A nanobody against bacterial acyl carrier protein

The starting design was a 112-residue nanobody, modelled with all three of its binding loops, the CDRs, against a largely helical face of bacterial acyl carrier protein.

Target sequence: MNHNEILEQLTPIFAKVFFDESIKISEKTTAADVVGWDSLNHVALISEVENHFNVQFDIDDIVSMKNVGDMVALIQKNVD

Starting nanobody sequence: EVQLVESGGGLVQAGGSLRLSCVASGINAHIGFMAWYRQPPGNERDWVATIFGDRTKYADSVKGRFTVSRDNAKNTLYLQMNSLEPEDTATYYCWDVPGDIWGQGTLVTVSS

The two are predicted to dock like this:
Amino acid sequence: MNHNEILEQLTPIFAKVFFDESIKISEKTTAADVVGWDSLNHVALISEVENHFNVQFDIDDIVSMKNVGDMVALIQKNVD
Amino acid sequence: EVQLVESGGGLVQAGGSLRLSCVASGINAHIGFMAWYRQPPGNERDWVATIFGDRTKYADSVKGRFTVSRDNAKNTLYLQMNSLEPEDTATYYCWDVPGDIWGQGTLVTVSS
Repeated sequence: MNHNEILEQLTPIFAKVFFDESIKISEKTTAADVVGWDSLNHVALISEVENHFNVQFDIDDIVSMKNVGDMVALIQKNVD
Repeated sequence: EVQLVESGGGLVQAGGSLRLSCVASGINAHIGFMAWYRQPPGNERDWVATIFGDRTKYADSVKGRFTVSRDNAKNTLYLQMNSLEPEDTATYYCWDVPGDIWGQGTLVTVSS
């Protein structure tokens, strides 16, 4: 899967977790850019992503994510 | 909005144990994605442990001796420290990772 395909699949996941069907995300999107991105929703977001892509991220990789671009790269690494 | 308060530090002899607490308070305070750091005297903050949902990870220097746990009913994160060594002497901080919020710290002194 390429970056754009992963990003397109992430958008509805973000919409679901943050209750915002009009949400727009990019590789540069951070937690500060998304209303309601707290520690509880962070756990929920990662869980939904792992279920969707059928992967399980290492906690070091989760901690190292600074933006959505890092998440896309991590997904690509684990599905390819 | 979220405030973190650490407690449980003190003076303990090498080989002893302490349990640190980090109480989260404020509107929508959550302890789902938290970390413990420590700052030895005159040094930078070092990572100790992270908890993310049901997953935990520890620095190699504390693995097997320290355990992170939480009590969601009390909105409290714990750090159980066993087999303490003088090198564990530091101010210990809890950190709300997504919110980038730090507690005030609690001092742990381990004497030989």

Numbering runs sequentially along each chain rather than following an antibody scheme. From CDR1, the binder's H30 and F33 sat near the target's S39, with F33 also reaching H42, I62 and V63. From CDR2, the binder's F52 lay on the target's H42, V43, I46 and I62, and T50 on its I59, while R55 and K57 formed salt bridges with the target's E50 and D60, respectively. From CDR3, the binder's P98 rested on the target's D38, S39 and H42.

All structures and changes in binding described here were computed by a model that scores predicted interfaces, and none was measured. Each variant was made from, and compared with, the best design so far, called the incumbent.

Variant 1. The substitution was H to D at position 30, where the histidine had touched the target's L40 and shared a backbone hydrogen bond with its S39. By the score the two designs were level, and the incumbent stayed. The aspartate lay against both residues and hydrogen-bonded to the L40 backbone, but repulsion from the target's nearby D38 may have offset any gain.

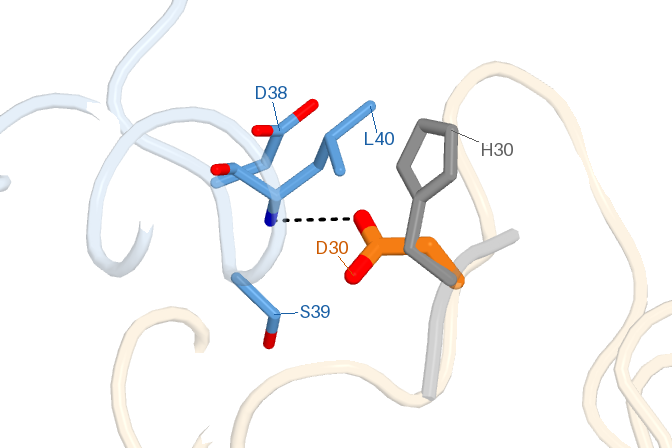
H to D at position 30 beside the target's D38, S39 and L40, with the old side chain gray, the new one orange and target residues blue. Throughout, dashed lines are the polar contacts of just the one model drawn; the text goes by what most predictions agree on, which may be fewer bonds.

Variant 2. This paired G to L at position 32 with F to W at position 52. The glycine had grazed the target's S39 and V43, and the phenylalanine had covered its H42, V43, I46 and I62. The result was far inferior by the score and was discarded. No reliable pose emerged, so crowding by the larger side chains is only a guess.

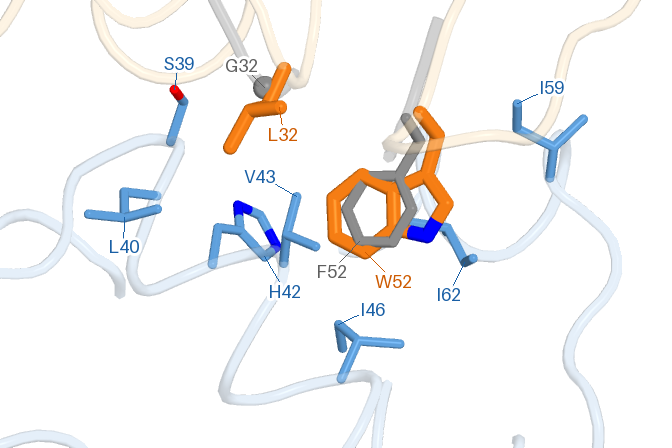
G to L at position 32 and F to W at position 52, with target residues including S39, H42, V43 and I46.

Variant 3. I to A at position 31 came with F to K at position 52. The isoleucine had only brushed the target's S39, whereas the phenylalanine had occupied the mostly nonpolar patch around its I46. The score placed this variant far below the incumbent. It could not be docked with confidence. Burying a lysine's charge on that patch would be costly, though neither substitution was tested alone.

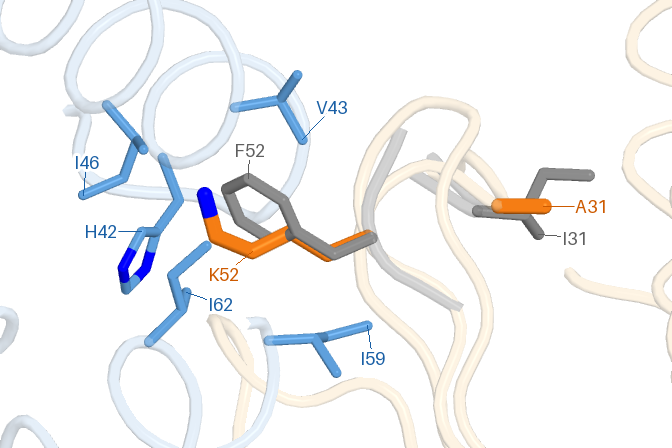
I to A at position 31 and F to K at position 52, laid onto the earlier design's pose near the target's H42, V43, I46 and I62.

Variant 4. The substitutions were N to G at position 28, in faint contact with the target's D38, and H to S at position 30, beside its S39 and L40. The variant was neither superior nor inferior by the score, so it was not kept. The glycine still grazed D38, and the serine touched L40 and hydrogen-bonded to its backbone. This edge of the interface appeared tolerant of smaller residues.

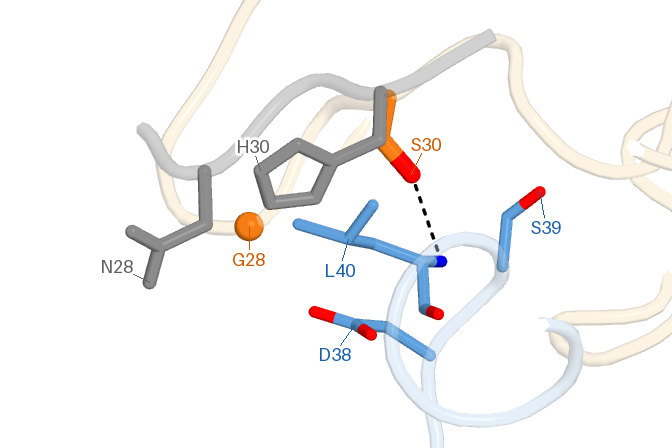
N to G at position 28 and H to S at position 30, with the target's D38, S39 and L40.

Variant 5. F to Y at position 33 added a hydroxyl to a ring that had touched the target's S39, H42, I62 and V63. Far superior by the score, this variant became the incumbent. The tyrosine kept H42 and I62, lost V63 and shared a backbone hydrogen bond with S39. The loop may have settled differently, but these contacts did not clearly explain so large a gain.

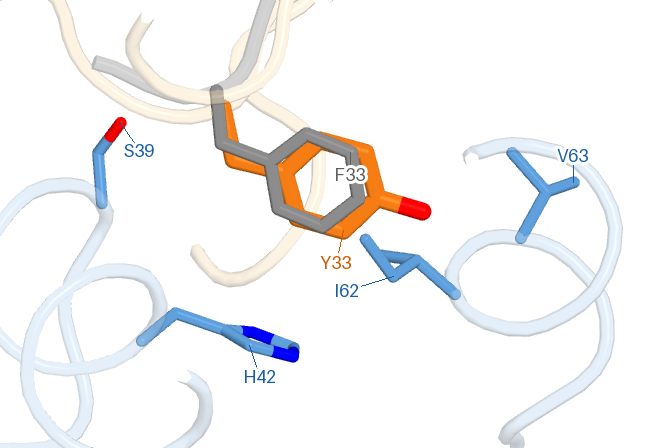
F to Y at position 33, with the target's S39, H42, I62 and V63.

Variant 6. G to H at position 32 was combined with P to L at position 98. In the incumbent, the glycine had a backbone hydrogen bond with the target's S39, and the proline rested on its D38 and S39. The pair proved superior by the score, and both were carried forward. The histidine kept the bond and leaned on S39 and L40, while the leucine reached the target's A31, W37, D38 and H42. The binder's Y33 lost its bond to S39. Fuller packing probably helped, but the credit could not be divided.

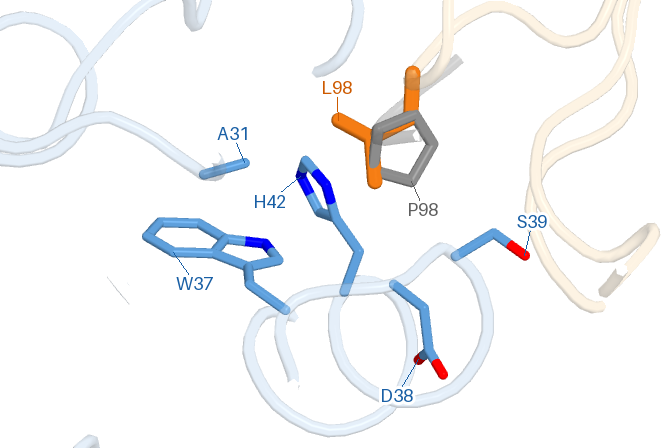
P to L at position 98, with the target's A31, W37, D38, S39 and H42.

Variant 7. The substitution G to V at position 53 replaced a residue that had scarcely met the target's V43. It was inferior by the score and was dropped. The valine did pack against V43, but hydrogen bonds around the target's D38 and S39 were rearranged, with the binder's H30 and H32 losing bonds and its D96 and L98 gaining them. A branched residue may have strained the loop or nudged the pose.

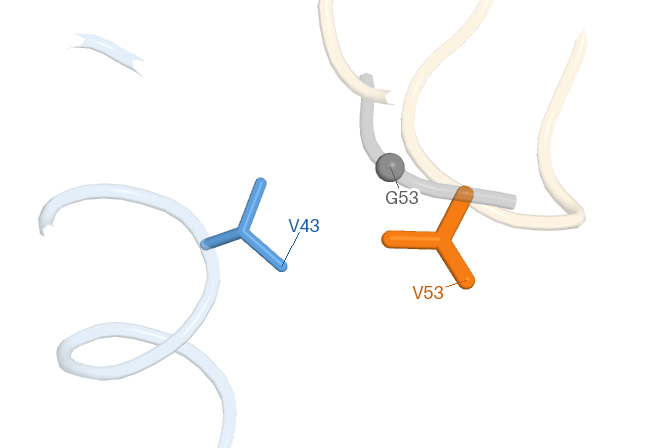
G to V at position 53, with the target's V43.

Variant 8. Here the substitution was R to I at position 55. The arginine had formed a salt bridge with the target's E50, hydrogen-bonded to its F57 backbone and lain along I59 and I62. By the score the variant was far inferior, and the arginine stayed. Isoleucine retained only the I59 contact. Being short and nonpolar, it could replace neither polar interaction, which probably accounted for the loss.

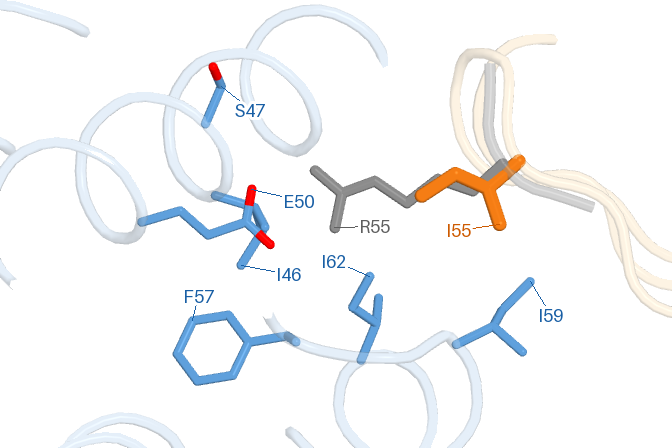
R to I at position 55, with target residues including E50, F57, I59 and I62.

Variant 9. The substitutions were T to V at position 50, F to Y at position 52 and R to S at position 55. The old residues had respectively touched the target's I59, covered its patch around I46, and engaged its E50 and F57. This combination came out far inferior by the score. The valine added the target's V63 and the tyrosine added I59, but the serine hardly reached the target at all. Loss of the arginine's polar contacts was the likeliest cause, in line with variant 8.

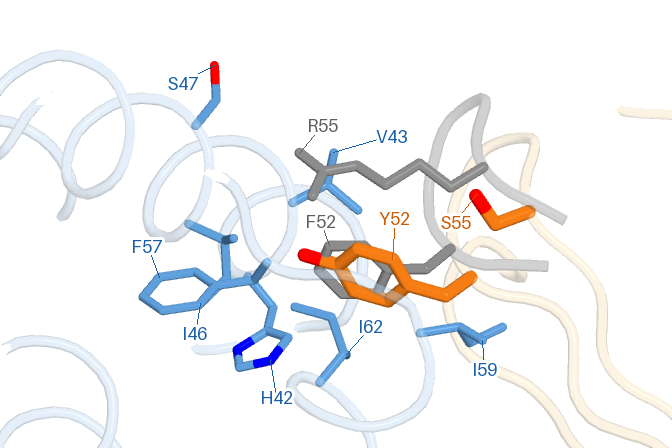
F to Y at position 52 and R to S at position 55, with target residues including H42, I46, F57 and I59.

Variant 10. Y to R at position 33, F to Y at position 52 and L to I at position 98 were made together. The old side chains had rested, in that order, on the target's I62, its patch around I46, and its A31, W37, D38 and H42. The incumbent remained far superior by the score. No trustworthy complex was predicted. A charge beside I62 could have been unfavorable, but any of the substitutions might have contributed.

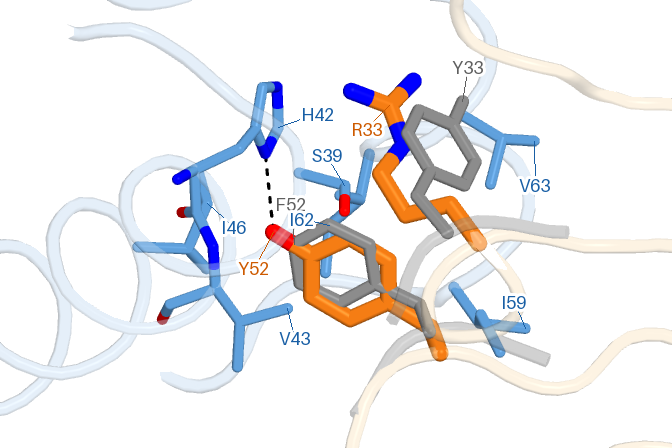
Y to R at position 33 and F to Y at position 52, with target residues including H42, I46, I62 and V63.

Variant 11. F to I at position 52 was made alone, replacing the ring that had spanned the target's H42, V43, I46 and I62. The score judged it inferior, and it was set aside. Isoleucine touched only I59 and I62, and neighboring contacts shifted. Nonpolar character alone seemed insufficient, since a compact side chain could not cover the same surface as the flat ring.

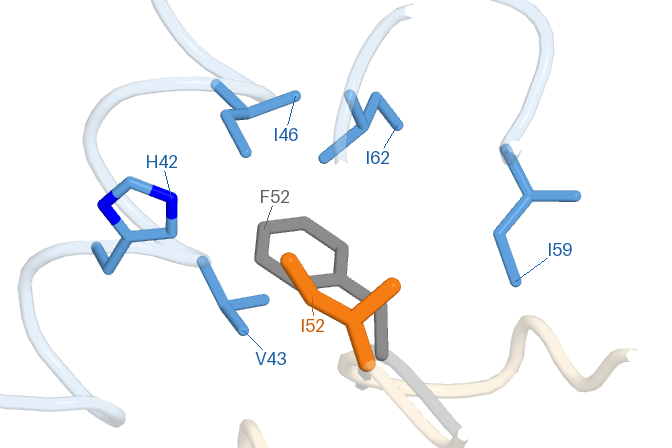
F to I at position 52, with the target's H42, V43, I46, I59 and I62.

Variant 12. This joined H to D at position 32, Y to P at position 33 and F to L at position 52. The histidine had engaged the target's S39 and L40, the tyrosine its I62, and the phenylalanine its patch around I46. The outcome was far inferior by the score. With no dependable pose, the cause stayed open, although removing both aromatic contacts and constraining CDR1 with proline were plausible liabilities.

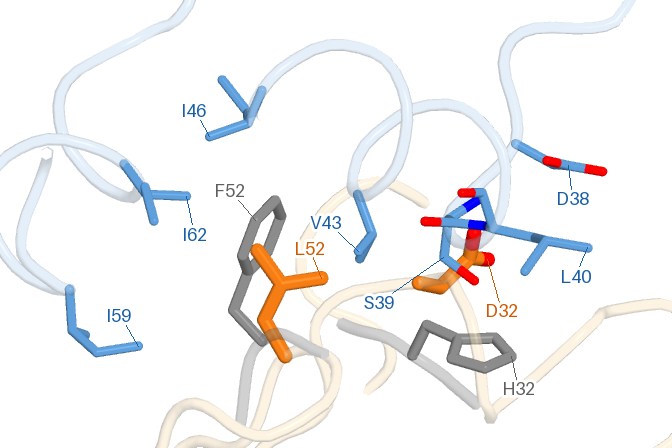
H to D at position 32 and F to L at position 52, laid onto the earlier design's pose near the target's D38, S39, L40 and I46.

Variant 13. The substitution was L to F at position 98, where leucine had nestled against the target's A31, W37, D38 and H42. Phenylalanine was far inferior by the score and was not adopted. It kept those contacts and added S39, but the binder's H32 came away from S39, and its Y33 moved from the target's I62 to V63. The larger ring may have fitted only by displacing CDR1.

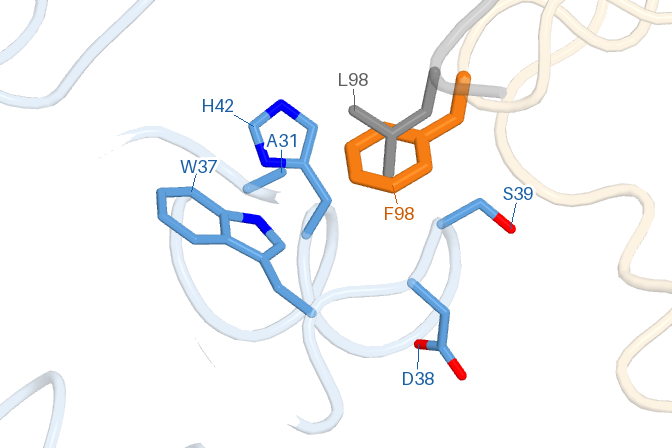
L to F at position 98, with the target's A31, W37, D38, S39 and H42.

Variant 14. H to T at position 30 accompanied Y to W at position 33 and L to I at position 98. The histidine had engaged the target's D38, S39 and L40, the tyrosine its I62, and the leucine the site around its W37. By the score, this fell far short of the incumbent. The threonine hydrogen-bonded to S39, the tryptophan lay on H42 and V63, and the isoleucine touched only D38 and S39. Losing the hold on the target's A31, W37 and I62 may have mattered, though no substitution was isolated.

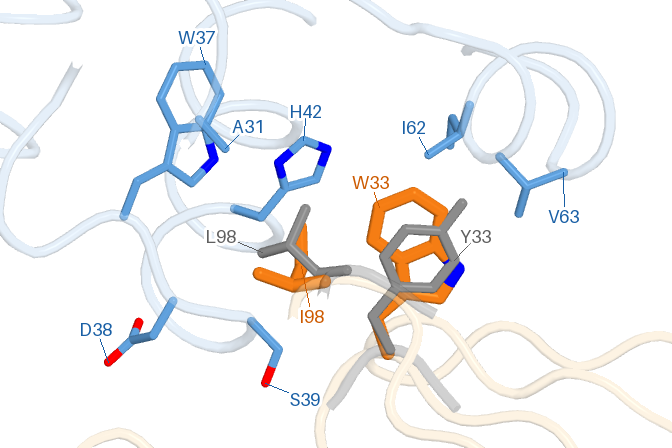
Y to W at position 33 and L to I at position 98, with target residues including A31, W37, H42 and V63.

Variant 15. The substitutions were H to D at position 30, I to V at position 31 and Y to F at position 33. The histidine had hydrogen-bonded with the target's D38 and S39, the isoleucine had skimmed S39, and the tyrosine had touched I62. The variant was superior by the score and took over as incumbent with all three. The phenylalanine covered the target's H42, I62 and V63, while the binder's F52 gained I59 and its V97 gained V63. The aspartate touched S39 close to the like-charged D38, and the valine made no lasting contact. Better nonpolar packing may have outweighed the lost hydrogen bonds. Since tyrosine had beaten phenylalanine in variant 5, the preference at position 33 may have depended on its neighbors.

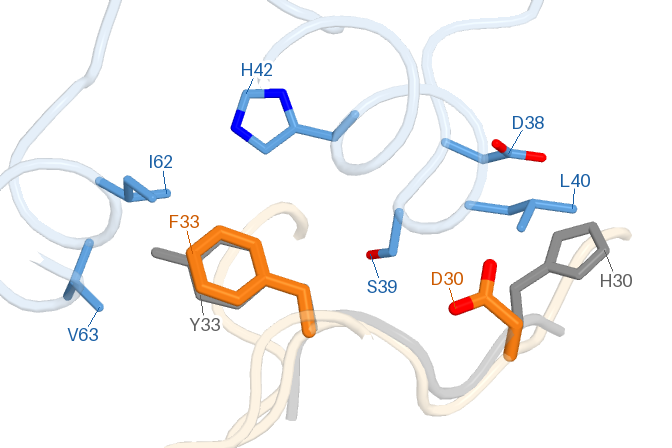
H to D at position 30 and Y to F at position 33, with target residues including D38, S39, H42, I62 and V63.

Variant 16. D to Y at position 30, R to T at position 55 and L to M at position 98 came together. The old residues had respectively touched the target's S39, bonded to its E50 and F57, and filled the site around its W37. The score rated the variant far inferior. Its placement was too uncertain to interpret, although losing the arginine had been costly even alone.

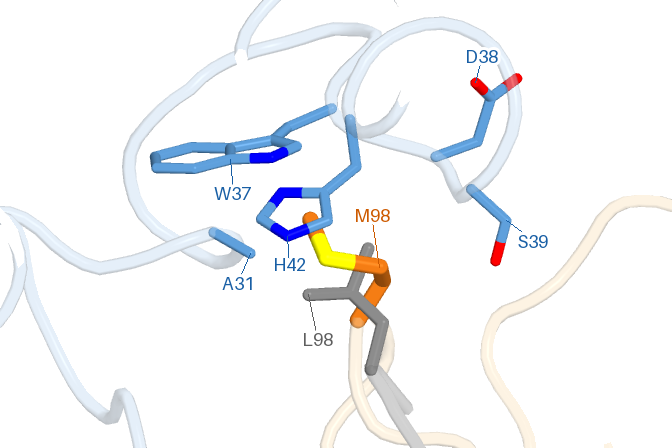
L to M at position 98, with the target's A31, W37, D38, S39 and H42.

Variant 17. This combined D to F at position 30, F to W at position 52 and L to I at position 98, whose old side chains had met the target's S39, its patch around I46 and its site around W37, respectively. The incumbent was far superior by the score and stayed. As with tryptophan at position 52 in variant 2, no convincing pose was found, which suggested a poor fit without isolating it.

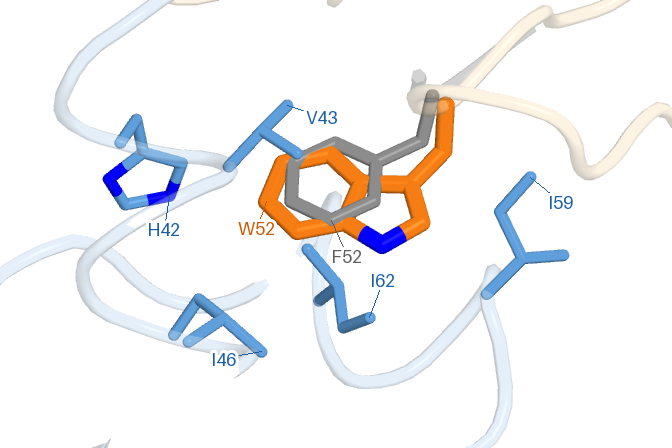
F to W at position 52, with the target's H42, V43, I46, I59 and I62.

Variant 18. L to V at position 98 shortened the side chain that had touched the target's A31, W37, D38 and H42. It was inferior by the score, so leucine was retained. Valine lost A31 and picked up S39, to which the binder's D96 also formed a hydrogen bond. With phenylalanine also inferior, the site appeared to need leucine's reach without extra bulk.

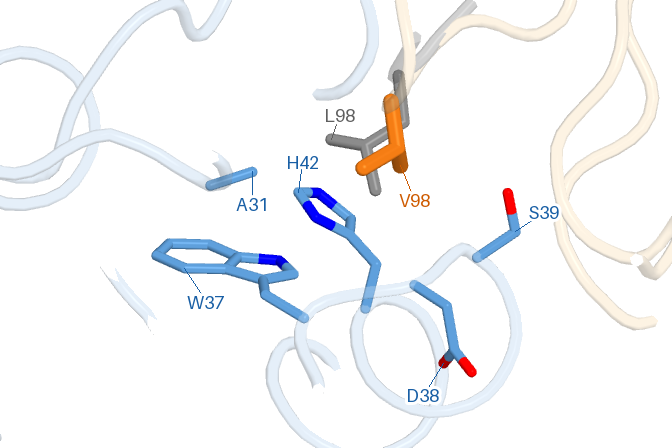
L to V at position 98, with the target's A31, W37, D38, S39 and H42.

The best design overall was variant 15, which was far superior to the start by the score and had a confidently predicted interface. It differed from the start by H to D at position 30, I to V at position 31, G to H at position 32 and P to L at position 98.

Final nanobody sequence: EVQLVESGGGLVQAGGSLRLSCVASGINADVHFMAWYRQPPGNERDWVATIFGDRTKYADSVKGRFTVSRDNAKNTLYLQMNSLEPEDTATYYCWDVLGDIWGQGTLVTVSS

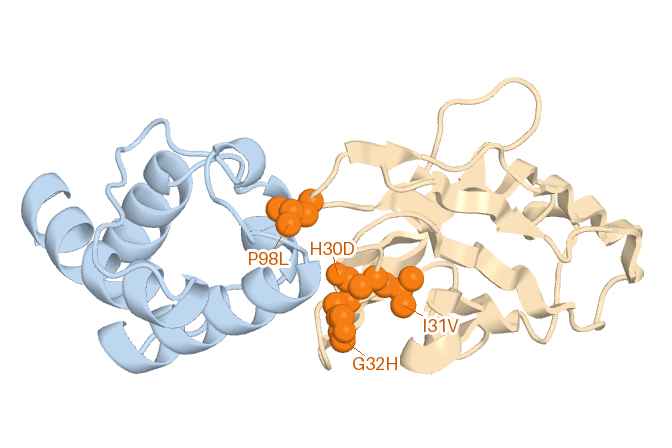
The whole final complex, with the target pale blue, the binder pale orange and the side chains that differ from the start as orange spheres.

The predictions favored a nonpolar center with charged contacts at its rim. The binder's position 52 did best as phenylalanine, spread over the target's H42, V43, I46, I59 and I62, and position 33 as phenylalanine or tyrosine beside I62. Position 55 favored arginine, reaching the target's E50 and F57 backbone. Position 98 favored leucine against the target's A31, W37, D38 and H42, with histidine at position 32 as a companion beside S39 and L40. The binder's K57 ended in salt bridges with the target's D58 and D60, but was never varied. Position 30 tolerated histidine, serine or aspartate.

For predicted binding, the changes to avoid were removing the arginine at position 55, trading away the ring at position 52, placing valine at position 53, and giving position 98 either valine or phenylalanine. Tryptophan or a charge at position 33 or 52 also accompanied large predicted losses, though only in combination with other substitutions.